Client: The target is the S-layer homology domain-containing protein from Butyricicoccus sp. AM05-1.

Target sequence: MTPYPRQWAKRKGHLRFPFLFELLPFPNITREQLAAMLYRYAGEPDGVADLSAYTDAGSVSAYAEKAVQWCVKNGILTGKTSSTLAPKATATRAECAAMLQRFAAL

Starting minibinder: GLSEETQFKLWEAAVKFLVKVLKAIKEGEGQSPDDPEERKELAKKLLDAQEDYYKSVAEILEEDAQ

Predicted starting complex, target first:
Amino acid sequence: MTPYPRQWAKRKGHLRFPFLFELLPFPNITREQLAAMLYRYAGEPDGVADLSAYTDAGSVSAYAEKAVQWCVKNGILTGKTSSTLAPKATATRAECAAMLQRFAAL
Amino acid sequence: GLSEETQFKLWEAAVKFLVKVLKAIKEGEGQSPDDPEERKELAKKLLDAQEDYYKSVAEILEEDAQ
């Protein structure tokens, strides 16, 4: 009863990507910071979205304004509620995974 | 502890790697899944991406240690 289930599932000697979701480091990345990273990776493409439905859109940092709009336009970043983006909130691991999957599907 | 700047750089390196992996898998979904040459090429792309990631991590940690 020595091997843990997680270690048992990681086959030694076989080529795998053992750290795919374990490479999502923690934690103190905000939603606007992740949007900015994805925007830079995409080559800073053109794209705007009307954020006026979000009461906290004014809280988006100047460096992230284009990135947030582009990510919203493309469905990568969605509202936390129907009226808030929460750009300064820390992105949860699940939110990071969702944004990355949406970005990769473009 | 690592500095906040170093943690952010490590985050960025991980994001770049994961995006490469997800895009490579997505590009292969509708193609010839049983083609041995395409599977070999995908494996090479993933191994190259992993090596680049580890190099980036090593460089970031060396800068932090200075």

Consultant: All structures and binding effects here are computed rather than measured, so experiments could disagree.

Client: What does K to R at position 23 of the binder do?

Consultant: Predicted affinity is higher, making this the best design so far. The model cannot place the starting binder confidently, but now R23, in the first helix, rests against target A104. Arginine's longer reach may help, though there is no reliable earlier pose to compare.

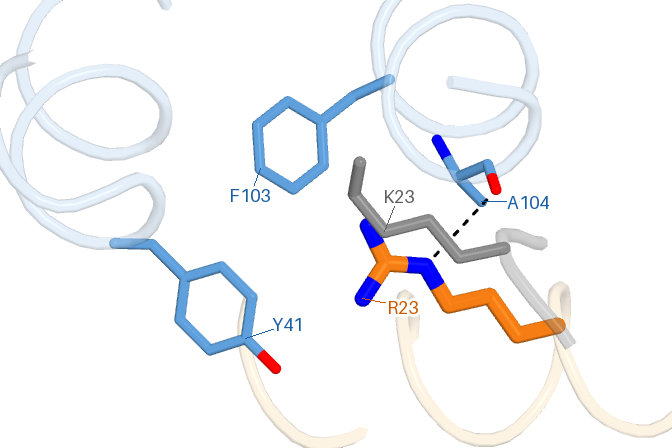
K to R at position 23, with the old side chain gray, the new one orange, and target Y41, F103 and A104 blue. The close-ups each come from a single predicted structure, whose polar contacts are dashed; only those that persist from model to model count as bonds in the text.

Client: And L to E at position 47, in the second helix?

Consultant: It is predicted to be harmless, but no gain, so L47 stays. Leucine touches target Y4, while glutamate finds no lasting partner. The binder shifts and its Q7 meets target F26, perhaps compensating.

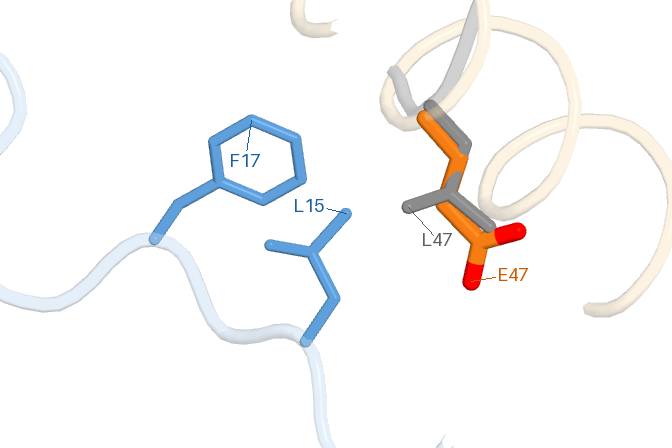
L to E at position 47, with the old binder overlaid on the new pose and target L15 and F17 shown.

Client: How about W to A at position 11 with L to I at position 18?

Consultant: The calculation favors the pair, and both carry forward. W11 lies against target L24, P25, I29 and M37 and hydrogen-bonds to P27's backbone; alanine keeps only P25 and M37. I18 retains leucine's hydrophobic partners, target L20, F21, L24 and L100, and binder A14 gains target L23. Less bulk may let the helix settle better, but neither replacement can be credited alone.

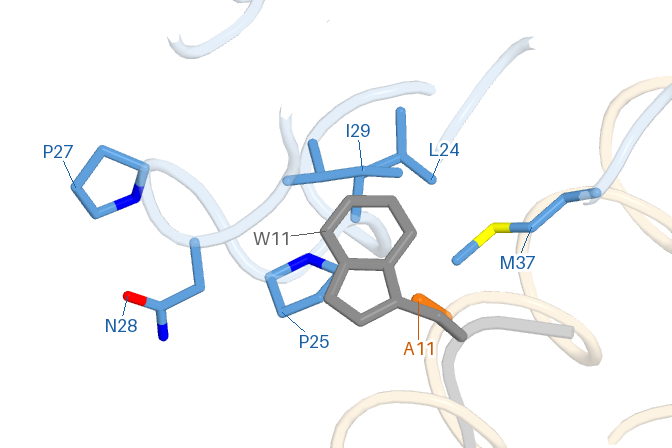
W to A at position 11, beside target L24, P25, P27, I29 and M37.

Client: What about E to P at position 12?

Consultant: This design is far less likely to bind, by the model. Proline still touches target M37 but loses glutamate's salt bridge to target R40. The pose moves, and binder A11 and I25 lose target P25 and L15. Proline also lacks the backbone hydrogen a helix needs, so distortion may compound the lost charge.

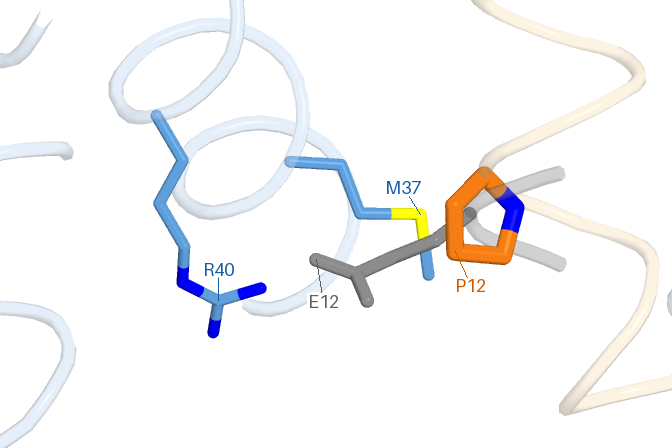
E to P at position 12, beside target M37 and R40.

Client: Take A to V at position 11 with L to A at position 42.

Consultant: Predicted affinity hardly moves, so neither is kept. Valine meets the same target P25 and M37 as alanine, suggesting room for either small side chain. Position 42 has no stable target contact either way.

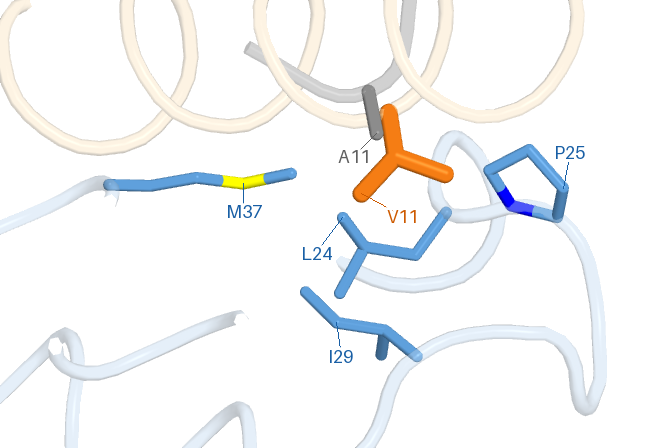
A to V at position 11, near target L24, P25, I29 and M37.

Client: And V to M at position 15 with Y to F at position 53?

Consultant: The calculation is indifferent, and the best design so far stands. V15 touches target L100; the longer methionine also reaches M37, L38 and Y41. However, the pose shifts, and F53 loses tyrosine's contact with target L23. Gains and losses may cancel.

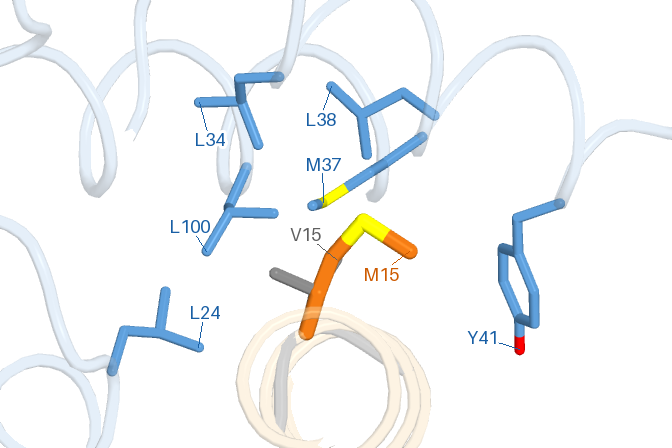
V to M at position 15, with the old binder overlaid on the new pose and target M37, L38, Y41 and L100 shown.

Client: What does L to W at position 46 do?

Consultant: It is predicted to be harmless, without earning a place. Leucine sits against target W8, whereas the bulkier tryptophan only grazes target R16 and L20. Binder L22 gains target L20 and F21, but other contacts disappear.

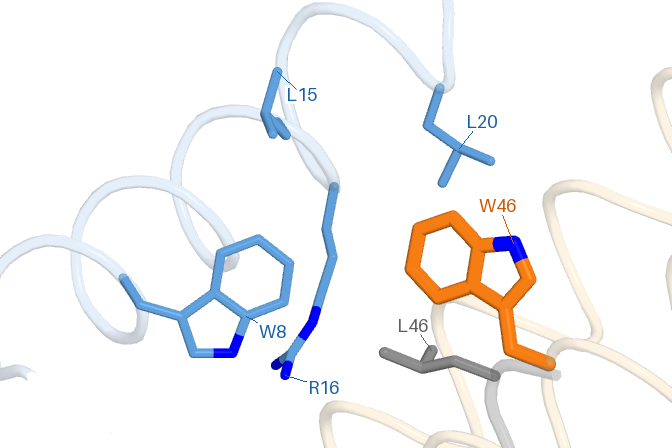
L to W at position 46, near target W8, L15, R16 and L20.

Client: How about L to I at position 47 with Y to E at position 53?

Consultant: Together they are predicted to weaken binding. Position 47 loses a faint touch on target P3, and position 53 loses target L23. Phenylalanine also loses L23 without an overall penalty, so glutamate's charge or missing ring may matter, though isoleucine could contribute.

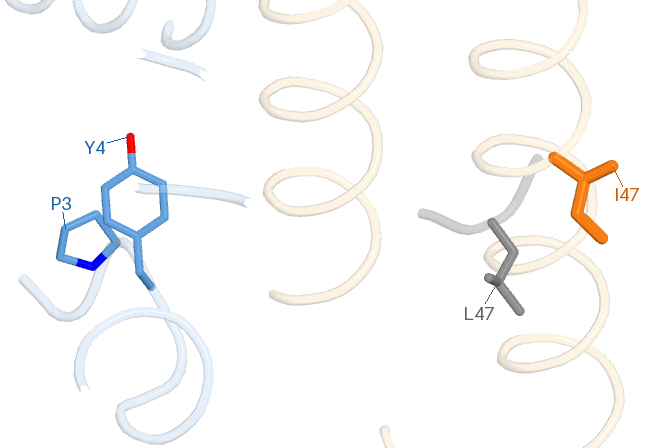
L to I at position 47, near target P3 and Y4.

Client: And L to Q at position 22 with L to M at position 47?

Consultant: The calculation strongly disfavors them, and the binder can no longer be placed reliably. L22 nestles against target L100, Q101 and A104, while L47 merely brushes target P3. A polar amide on that largely hydrophobic patch is the likelier cause, though it is not isolated.

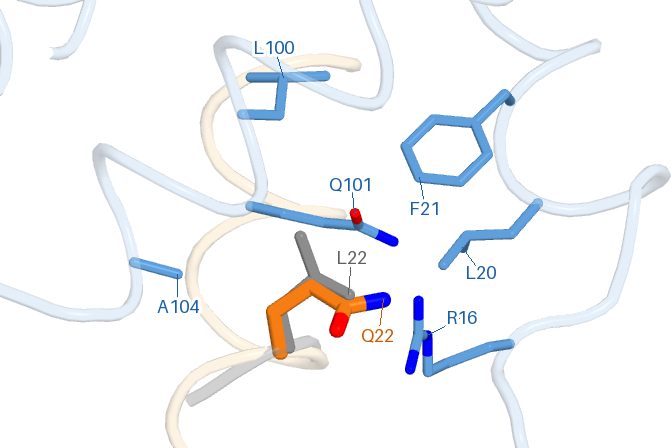
L to Q at position 22, overlaid on the earlier pose, with target L100, Q101 and A104.

Client: What about F to L at position 17 with R to A at position 39?

Consultant: Predicted affinity is lower. Phenylalanine spans target L20 and L23; leucine keeps only L23, and the pose shifts. Position 39 has no lasting target partner before or after, so I suspect the lost ring.

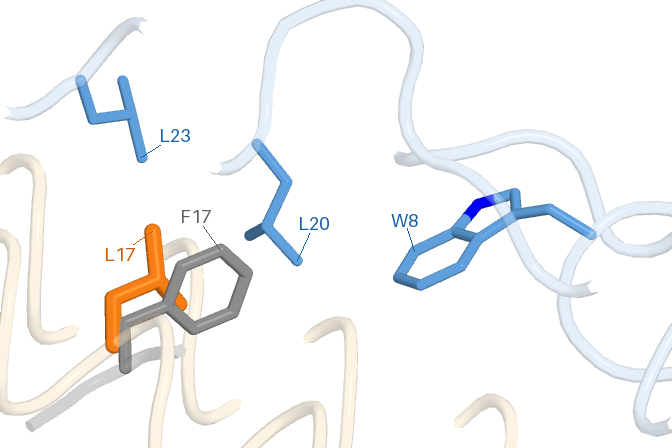
F to L at position 17, near target W8, L20 and L23.

Client: Take L to M at both positions 22 and 42.

Consultant: This pair is predicted to be harmful. M22 keeps target L100, Q101 and A104, and position 42 stays off the interface. Yet the binder moves, losing its contacts with target W8 and L15. Leucine's branched shape may seat better at 22, or M42 may disturb the fold.

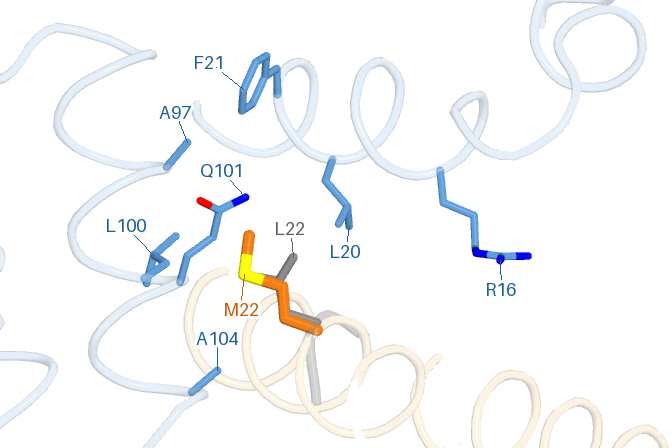
L to M at position 22, beside target L100, Q101 and A104.

Client: And K to I at position 26 with R to M at position 39?

Consultant: The design is about as likely to bind, by the model, so neither stays. Isoleucine adds target A104 to lysine's contact with A105, while position 39 remains unengaged. Lost contacts at binder V15, V21 and I25 may offset that gain.

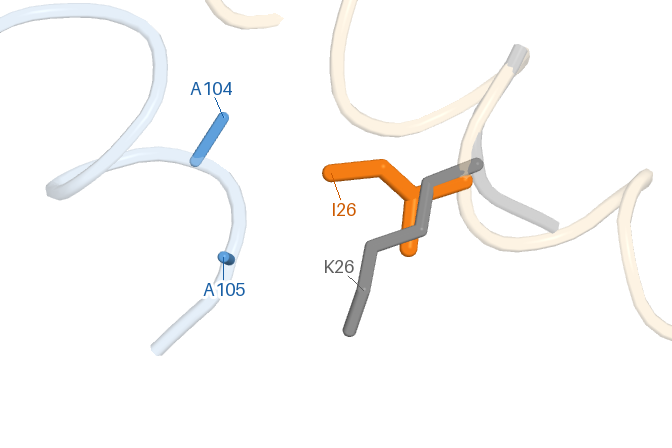
K to I at position 26, with the old binder overlaid on the new pose and target A104 and A105 shown.

Client: What does R to K at position 39 do?

Consultant: Predicted affinity is essentially unchanged, and R39 remains. Both side chains are positive, and neither engages the target steadily. Binder V21 loses target W8, apparently at little cost.

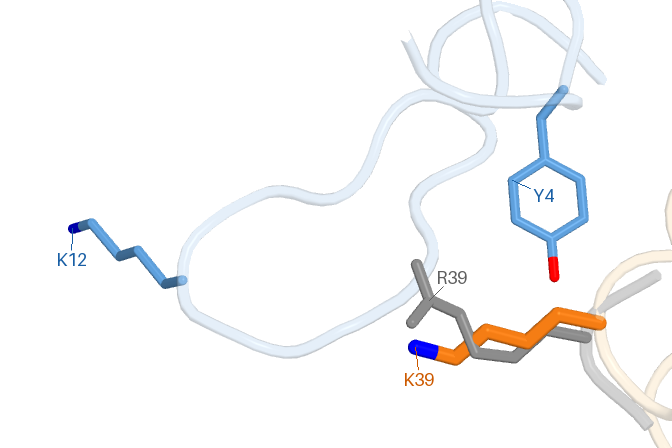
R to K at position 39, with target Y4 and K12.

Client: How about I to E at position 25 with Y to E at position 54?

Consultant: They are predicted to strengthen binding, giving a new best design so far. I25 leans on target L15; E25 only skims L15, R16 and F17. Neither residue at 54 holds the target. Binder L10, A14 and F17 gain target P25, L24 and F17, respectively. Glutamate may suit the positive R16 nearby, but no salt bridge appears, and either replacement could be responsible.

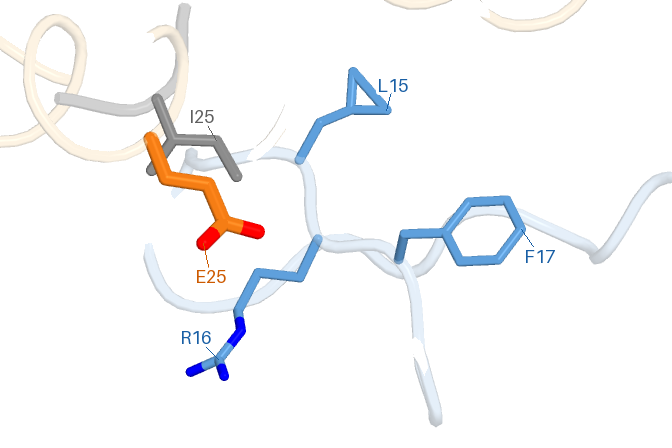
I to E at position 25, near target L15, R16 and F17.

Client: And F to N at position 8 with K to W at position 26?

Consultant: Predicted affinity is much lower. F8 covers target Q33 and M37, whereas asparagine scarcely reaches M37. W26 presses on target A105, which lysine only grazes in the best design so far. The pose shifts, and binder Q50 loses a hydrogen bond to target W8. A short polar residue at 8 or bulk at 26 could be responsible.

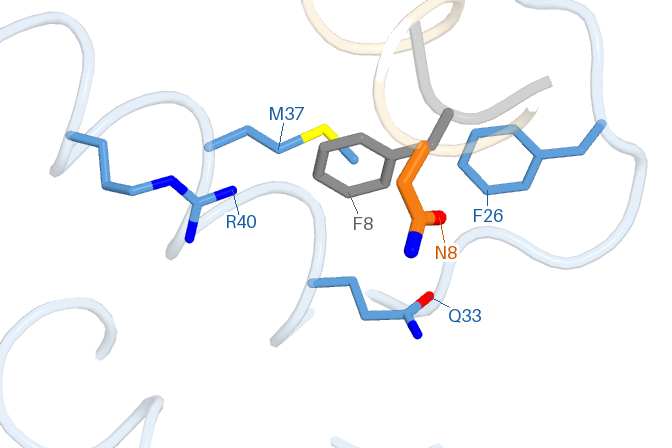
F to N at position 8, near target F26, Q33, M37 and R40.

Client: What about F to M at position 8?

Consultant: This replacement is predicted to be helpful and carries forward. Methionine keeps target Q33 but gives up M37, and binder L10 loses target P25. The contacts do not explain the gain; a flexible nonpolar chain may simply fit more easily than a ring.

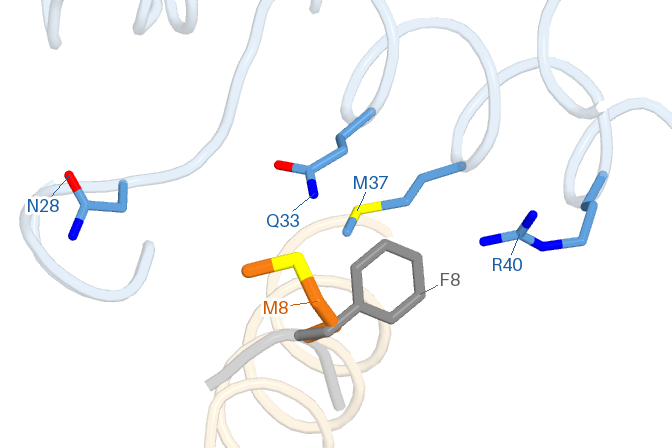
F to M at position 8, near target N28, Q33, M37 and R40.

Client: And F to Y at position 17 with V to I at position 19?

Consultant: The calculation has no real preference, so neither is adopted. Tyrosine keeps target L23 and trades target F17 and L20 for W8. Isoleucine adds target L100 to valine's Y41 and F103. Both preserve the side chain's general character, which may explain the tolerance.

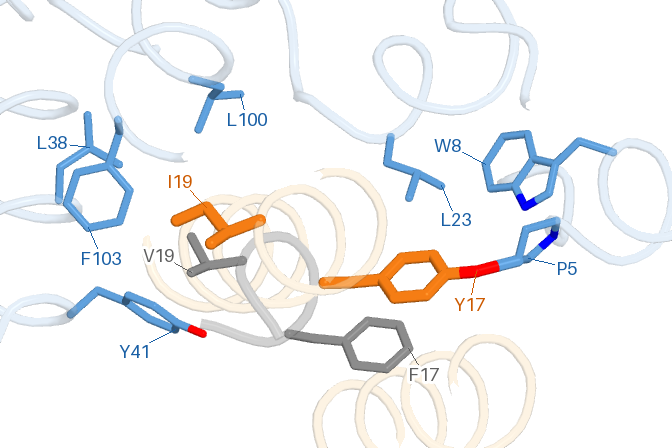
F to Y at position 17 and V to I at position 19, with target W8, L23, Y41, L100 and F103.

Client: Which design is best overall?

Consultant: The one combining M8, A11, I18, R23, E25 and E54. It has a confidently modelled interface and is predicted to be far more likely to bind than the start.

Its sequence: GLSEETQMKLAEAAVKFIVKVLRAEKEGEGQSPDDPEERKELAKKLLDAQEDYEKSVAEILEEDAQ

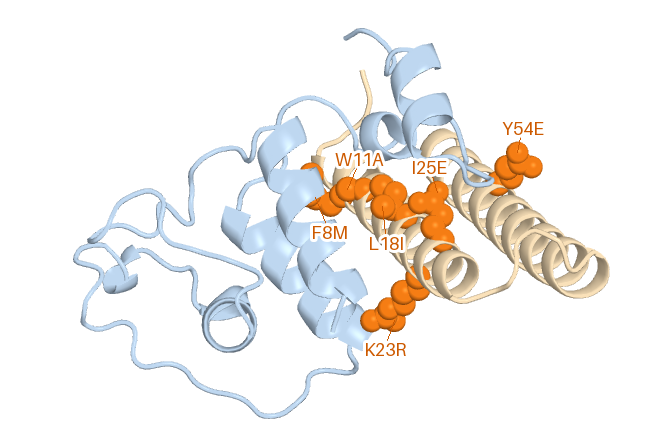
The final complex, with the target pale blue, the binder pale orange, and side chains that differ from the start as orange spheres.

Client: What does this target want from a binder?

Consultant: The predictions favor a first helix with a hydrophobic face. Binder I18 and L22 sit on the patch around target L20, F21 and L100, flanked by V15 and V19, with an aromatic residue at 17 against target L23. They favor a small residue at 11, methionine at 8 by target Q33, glutamate at 12 opposite target R40, and arginine at 23 by target A104. Glutamates at 25 and 54 are favored as a pair. The second helix adds less, with L46 on target L15 and Y53 on target L23.

The calculation disfavors proline at 12. With less certainty, since each comes paired with another replacement, it also argues against glutamine or methionine at 22, leucine at 17, glutamate at 53, and asparagine at 8 alongside tryptophan at 26. Extra contacts alone do not reliably raise predicted affinity.